Nanobody design against a DUF465 domain-containing protein

The target is a DUF465 domain-containing protein from Rhodospirillaceae, and the sequence used may be a single domain of it. The site is mostly helical, mixing hydrophobic side chains with glutamines and charged residues. The binder is a 121-residue nanobody.

Target sequence: MMSRYAQVEALRMVHNQLDLEVQEEIQRPCPDGVRLRRLKSQKLEIKDRISRLMAQRGLATRAIFR

Starting nanobody: QVQLVESGGGLVQAGGSLRLSCAASGFTVSDNTMYWYRQAPGKEREWVAAIVSSSGYTRYADSVKGRFTISRDNAKNTVYLQMNSLKPEDTAVYYCNVIIFYSVLNFGLYWGQGTQVTVSA

A model of the two together, with the target as the first chain:
């Protein structure tokens, strides 16, 4: 069972990996808009989950995502 | 059952080469973005390279660009990391990693057990 800190770190890793996939798709000669929308939706959901978990921690944290 | 098994690590002199393998089961390598990470003693685990599912597009950490090459063999369901011009700072346990999405927020984050790479001066 992961601590809240470990859960946030895992989610940050997932967000970063999704960002790599977005960057790859954008660079293709004919980007797949459906895939891009799905990836961006997943990134947003992960970012929101991280924000909720960090608010529960009560820590003063700087914004890590754009 | 998802499983990742790394192999190919060892002791090598600086300037040498190694090829790491990650044999995958329980999912199809070409359908998923595959990652290599490494962790040196006393340090946080760091990303090394990625090969993206759809295109085979590759990305690398700045510290390994030009020296490391990630690739895959879809017939063997295996990912590789070719490491050339190895340096002592490349000494680490190397991990294969995949994220498998079952839905938007229902995902599995899977790691192999790792393979030790030791680069001597």
């Amino acid at each position: 069972m992961m601590s809240r800190y470990a859960q946030v770190e895992a989610l940050r890793m997932v967000h970063n990996q999704l960002d790599l996939e977005v960057q790859e798709e954008i660079q293709r000669p004919c980007p797949d808009g459906v895939r891009l929308r799905r990836l961006k939706s997943q990134k947003l959901e992960i970012k929101d989950r991280i924000s909720r978990l960090m608010a529960q921690r009560g820590l003063a944290t700087r914004a890590i995502f754009r | 059952q998802v499983q990742l098994v790394e192999s190919g690590g060892g002791l090598v002199q600086a300037g040498g080469s190694l090829r790491l393998s990650c044999a995958a089961s329980g999912f199809t390598v070409s359908d998923n973005t595959m990652y290599w990470y490494r962790q040196a003693p006393g340090k946080e685990r760091e990303w090394v390279a990625a090969i993206v599912s759809s295109s085979g597009y590759t990305r690398y950490a700045d510290s390994v660009k030009g020296r490391f090459t990630i690739s895959r063999d879809n017939a063997k369901n295996t990912v590789y990391l070719q490491m050339n011009s190895l340096k002592p700072e490349d000494t680490a346990v190397y991990y294969c990693n995949v994220i498998i999405f079952y839905s938007v927020l229902n995902f599995g984050l899977y790691w192999g057990q790792g393979t030790q790479v030791t680069v001597s001066a």

Every structure and every effect on binding described here is computed, and none is measured. Residues are numbered sequentially along each chain, without an antibody numbering scheme. Each variant is compared with the parent sequence, the best design up to that point.

The first variant combines V52R in CDR2 with F107R in CDR3 and scores below the parent sequence. Binder Val52 rests against target Glu24, and binder Phe107 against target Leu11, Val14 and Ile46. A charged arginine seems ill suited to that hydrophobic patch, but the variant has no reliable pose and the two mutations cannot be separated.

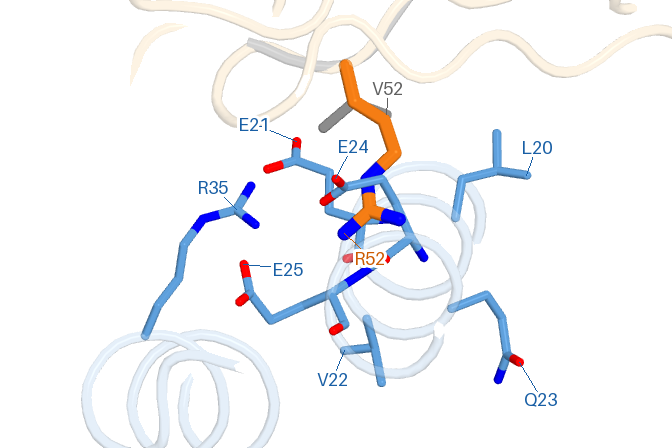
V52R laid onto the parent's pose near target Leu20, Glu21 and Glu24, with the old side chain gray, the new one orange and the target blue. Only one of the repeated predictions is pictured each time, with dashes for its possible hydrogen bonds; a bond that most other predictions lack is treated as absent in the text.

R59F, in CDR2, leaves predicted affinity about the same. The arginine lies against target Leu20, whereas the phenylalanine lies against target Glu24, apparently an even trade. Binder Asn97 also picks up a hydrogen bond to target Gln17.

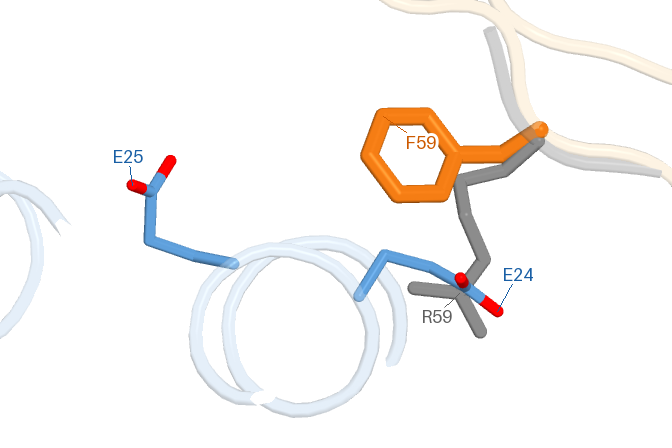
R59F near target Glu24 and Glu25, with the old binder laid onto the new pose.

With S55A, also in CDR2, the design scores level with the parent sequence. Removing the hydroxyl removes a hydrogen bond to target Glu24, and the alanine only grazes target Arg28. The lost bond seems dispensable, although the Asn97 bond appears again and could mask a small cost.

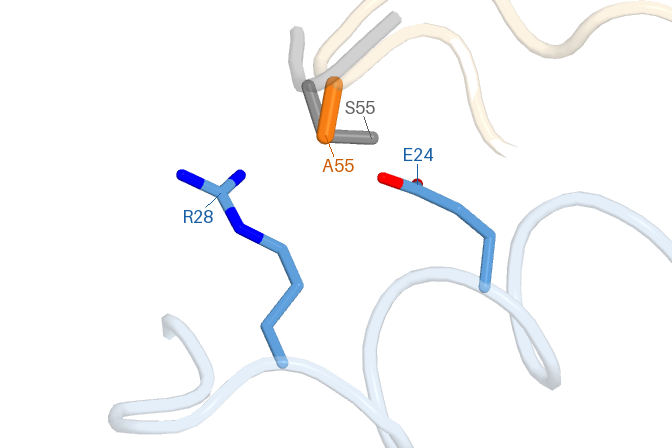
S55A with target Glu24 and Arg28.

I99W, in CDR3, is predicted to destabilize the complex. The isoleucine sits against target Val14 and Gln17. The tryptophan variant cannot be placed with confidence, but an indole may simply be too bulky this close to the helix.

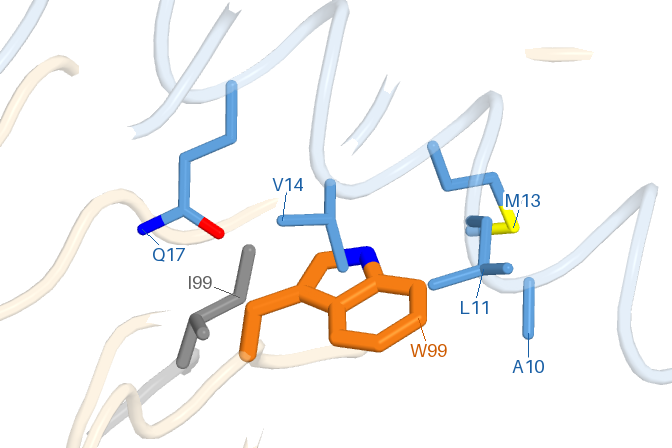
I99W with target Met13, Val14 and Gln17.

F107Y makes no appreciable difference to predicted affinity. The tyrosine ring still covers target Leu11 and Val14, though it no longer reaches Ile46, and binder Asn97 again bonds to target Gln17. The patch appears to tolerate a hydroxyl on the ring.

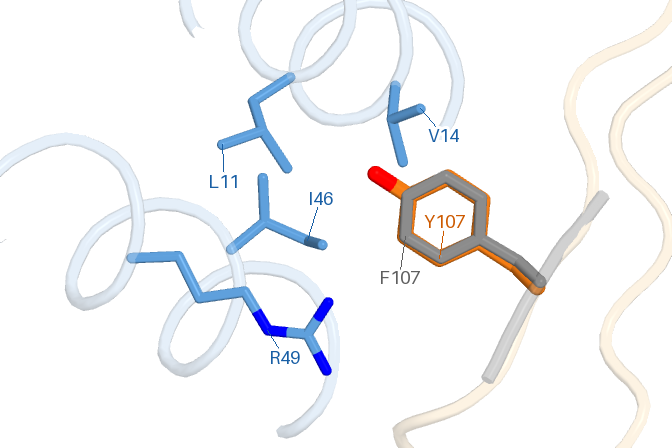
F107Y with target Leu11, Val14, Ile46 and Arg49.

For L105I, in CDR3, the prediction is essentially unchanged. Both isomers lean on target Glu45. The isoleucine adds a backbone hydrogen bond to target Arg49, without evident benefit.

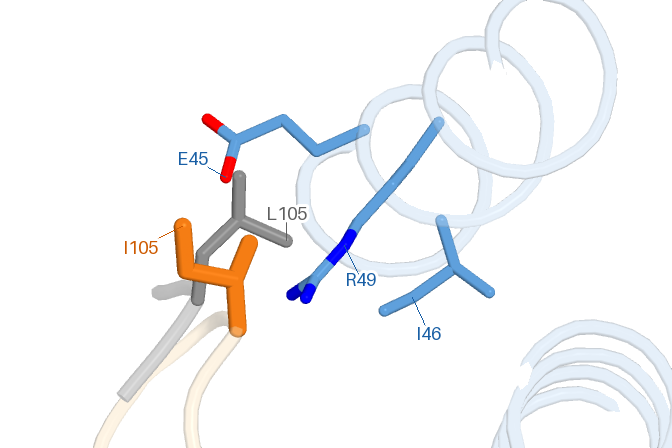
L105I with target Glu45, Ile46 and Arg49.

D31E, in CDR1, scores on a par with the parent sequence. Neither acidic side chain makes lasting contact with the target, so an extra methylene probably has nothing to act on.

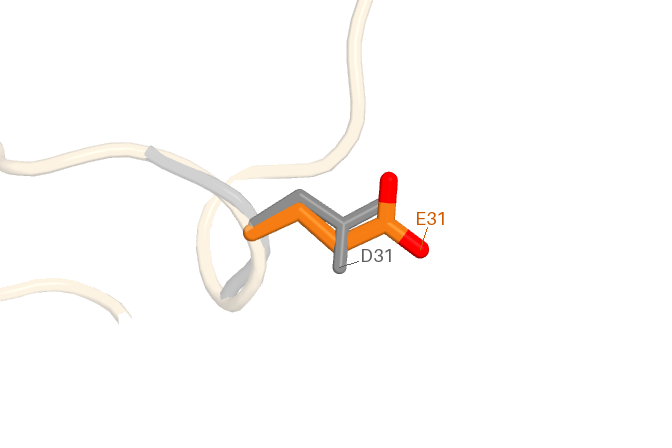
D31E, with the old binder laid onto the new pose and no target residue close enough to draw.

Predicted affinity holds steady with L109M in CDR3. Methionine occupies the leucine's place against target Ala10 and Met13, which suggests that either medium-sized hydrophobic side chain will serve. The bond from binder Asn97 to target Gln17 turns up here too.

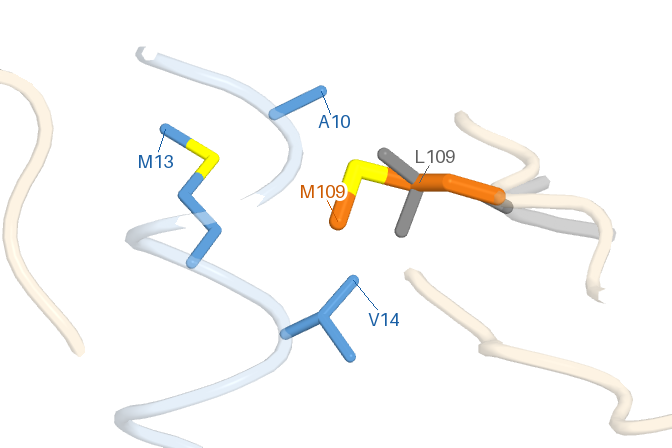
L109M with target Ala10, Met13 and Val14.

S54N in CDR2 together with F107H scores about the same as the parent sequence. Binder Ser54 only brushes target Arg28 and Arg35, and the asparagine makes no steady contact. Histidine keeps target Val14 but gives up Leu11 and Ile46, so a smaller, more polar ring seems acceptable, at least in this pairing. None of the mutations so far is carried forward.

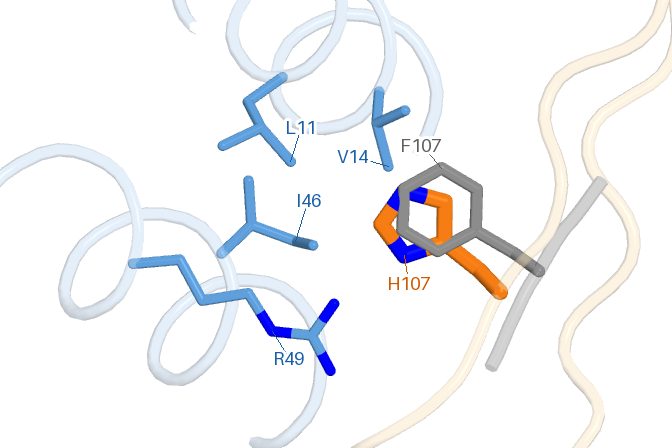
F107H with target Leu11, Val14, Ile46 and Arg49.

Y35G, in CDR1, is predicted to stabilize the complex, and this variant becomes the parent sequence. The tyrosine packs against target Gln17 and Leu20 and hydrogen-bonds to the Gln17 backbone, and glycine gives all of that up. Binder Arg59 gains a hydrogen bond to target Gln27, so the nanobody may settle differently, but the contacts do not really explain the gain.

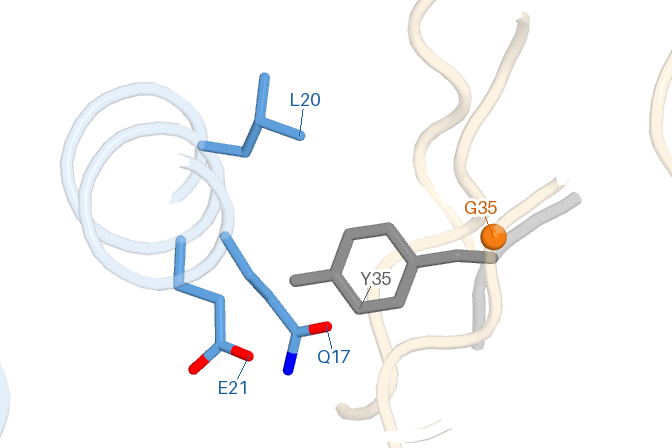
Y35G with target Gln17, Leu20 and Glu21.

With F101R and L109I, both in CDR3, predicted affinity increases, and both are carried forward. In the parent sequence, binder Phe101 lies on target Val14 and Leu18. The arginine instead hydrogen-bonds to target Gln17 and forms a salt bridge with target Glu21, a good match for its long, positively charged side chain. Binder Ile109 touches target Ala10 and Met13, where the leucine had been reaching only Ala10.

The surrounding contacts shift as well. Binder Tyr57 meets target Gln23, binder Val104 meets target Glu45, and binder Ile99 gains a backbone hydrogen bond to target Gln17. Hydrogen bonds from binder Thr33, Arg59 and Leu105 to target Glu21, Gln27 and Arg49, respectively, disappear. The salt bridge is an attractive explanation, but neither mutation can take the credit alone.

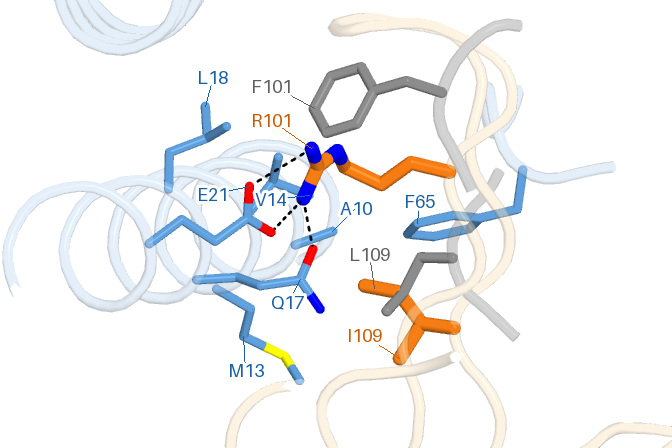
F101R and L109I with target Ala10, Met13, Gln17, Leu18 and Glu21.

T33L in CDR1 with S53H in CDR2 scores below the new parent sequence. The leucine keeps the threonine's contact with target Gln17 and adds Leu20. The histidine presses against target Glu21, whereas the serine only skims Glu24. More contact does not help here, perhaps because the added bulk crowds the polar residues that binder Arg101 engages. Either mutation could be responsible.

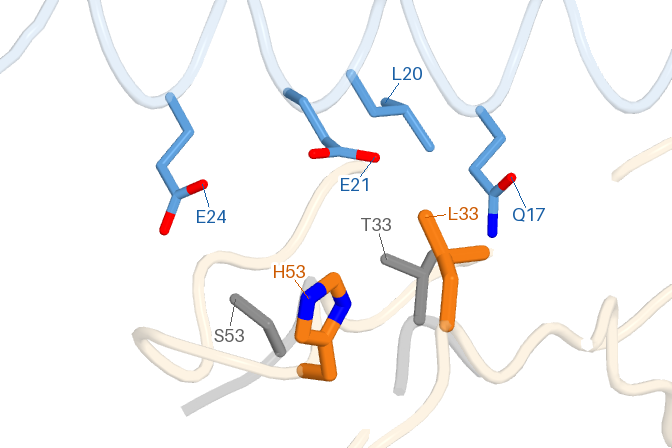
T33L and S53H with target Gln17, Leu20, Glu21 and Glu24.

Predicted affinity is far lower with F107L. In this parent sequence the phenylalanine covers target Ala10, Leu11 and Val14, and with leucine no dependable pose emerges. Since tyrosine and histidine are tolerated in the starting design, a flat ring may matter more here than hydrophobicity alone.

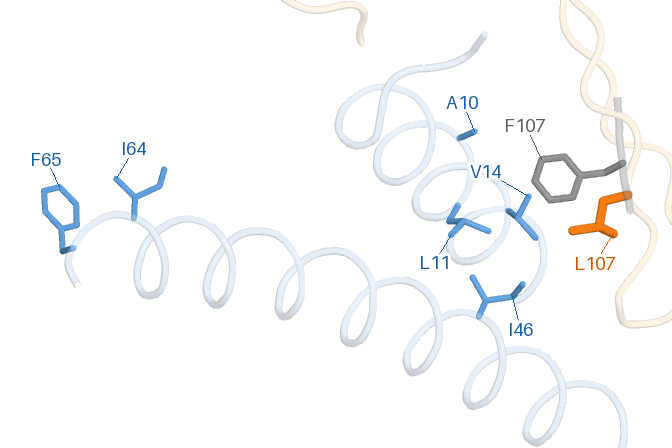
F107L with target Ala10, Leu11, Val14 and Ile46.

G35Y restores the original tyrosine and scores above the parent sequence, which it replaces. Where glycine offers no steady contact, the ring again lies on target Gln17 and Leu20 and hydrogen-bonds to Gln17, while binder Ile99 loses its backbone bond to that residue. Removing and restoring this tyrosine are thus both favored, in different backgrounds. Its value may depend on binder Arg101 and Ile109, the only sequence differences between the two settings.

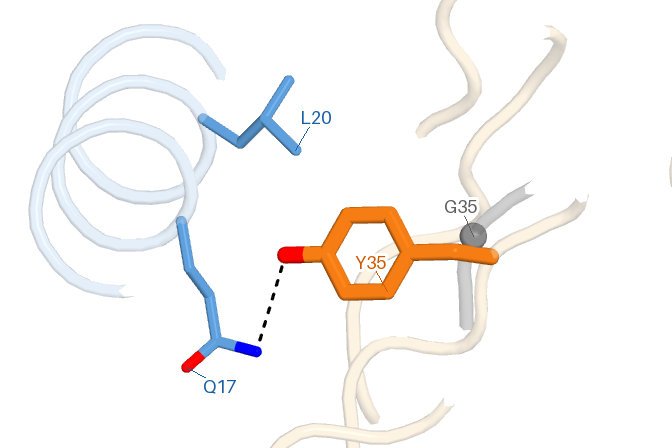
G35Y with target Gln17 and Leu20.

Predicted affinity decreases when R101L is paired with F107W. The leucine rests on target Leu18 but can form neither the hydrogen bond to Gln17 nor the salt bridge to Glu21. The tryptophan keeps target Leu11 and Val14 and loses Ala10, and binder Ile99 regains its backbone bond to target Gln17. Losing the arginine's polar contacts is a plausible cause, but so is the larger ring.

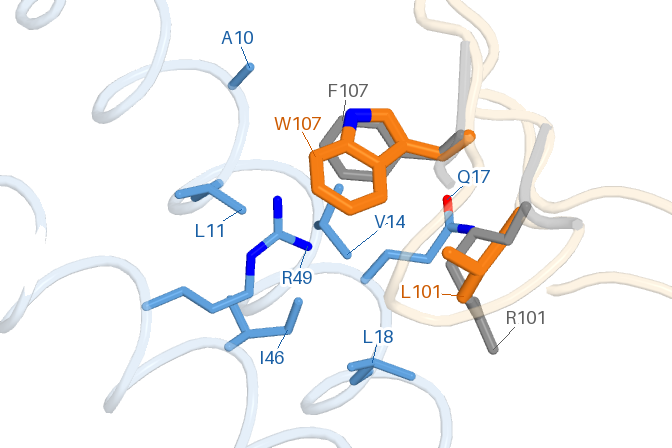
F107W and R101L with target Ala10, Leu11, Val14, Gln17 and Leu18.

R59Q is predicted to be neutral and is not kept. Like the arginine in this parent sequence, glutamine lies along target Leu20 and hydrogen-bonds to target Gln23, so the positive charge appears unnecessary.

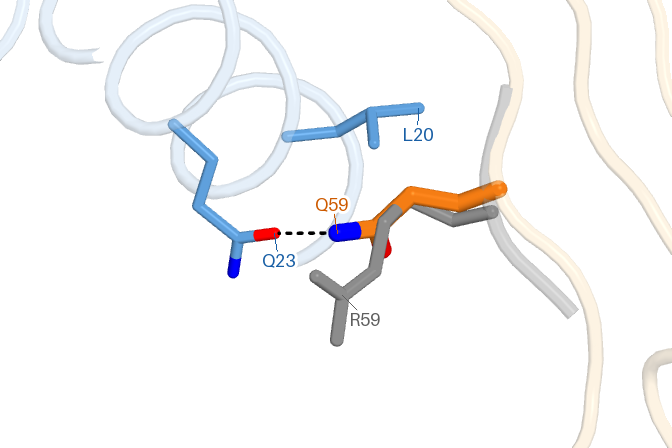
R59Q with target Leu20 and Gln23.

N97A, at the base of CDR3, lowers predicted affinity. The asparagine makes only a glancing contact with target Met13, and the alanine makes no steady one. Binder Thr33 loses its contact with target Gln17, while binder Ile99 gains the backbone bond to it. These small changes hardly account for the result, and the asparagine may act indirectly by supporting the loop.

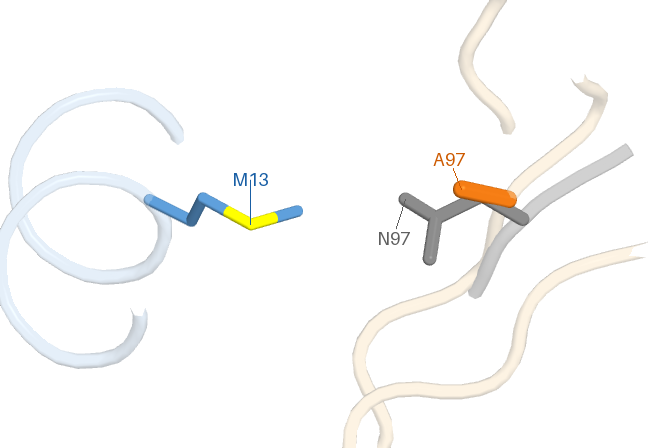
N97A with target Met13.

The best design overall is the one produced by G35Y. It differs from the start only by F101R and L109I, yet it scores far above it, and its interface is predicted with confidence.

Final nanobody: QVQLVESGGGLVQAGGSLRLSCAASGFTVSDNTMYWYRQAPGKEREWVAAIVSSSGYTRYADSVKGRFTISRDNAKNTVYLQMNSLKPEDTAVYYCNVIIRYSVLNFGIYWGQGTQVTVSA

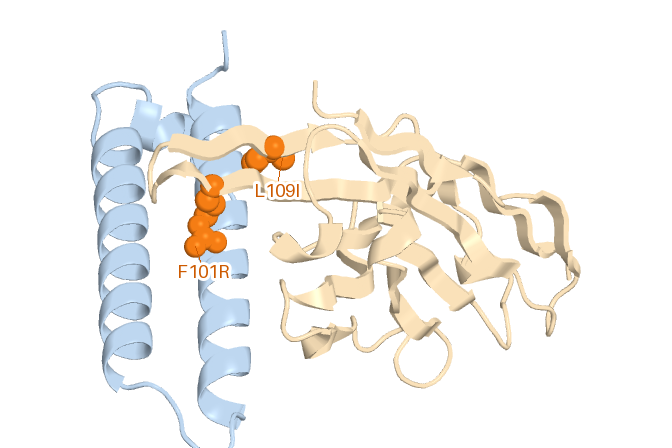
The whole final complex, with the target pale blue, the binder pale orange and the side chains that differ from the start as orange spheres.

For this target, the predictions favor hydrophobic cover over Ala10, Leu11, Met13 and Val14, supplied by binder Ile99, Phe107 and Ile109. Position 107 does best with a modest aromatic ring, and position 109 appears to take a medium-sized hydrophobic side chain. Further along the helix, the favored design presents binder Arg101 to target Gln17 and Glu21, although its benefit is seen only together with Ile109. In that setting, tyrosine is preferred to glycine at binder position 35, against target Gln17 and Leu20. Binder Asn97 is worth keeping despite its sparse contacts, while positions 31, 55, 59 and 105 accept the substitutions tried without gain.

The predictions argue most strongly against leucine at binder position 107, and also against tryptophan at 99 and alanine at 97. They disfavor the pairs V52R with F107R, T33L with S53H, and R101L with F107W, without showing which member of each is at fault.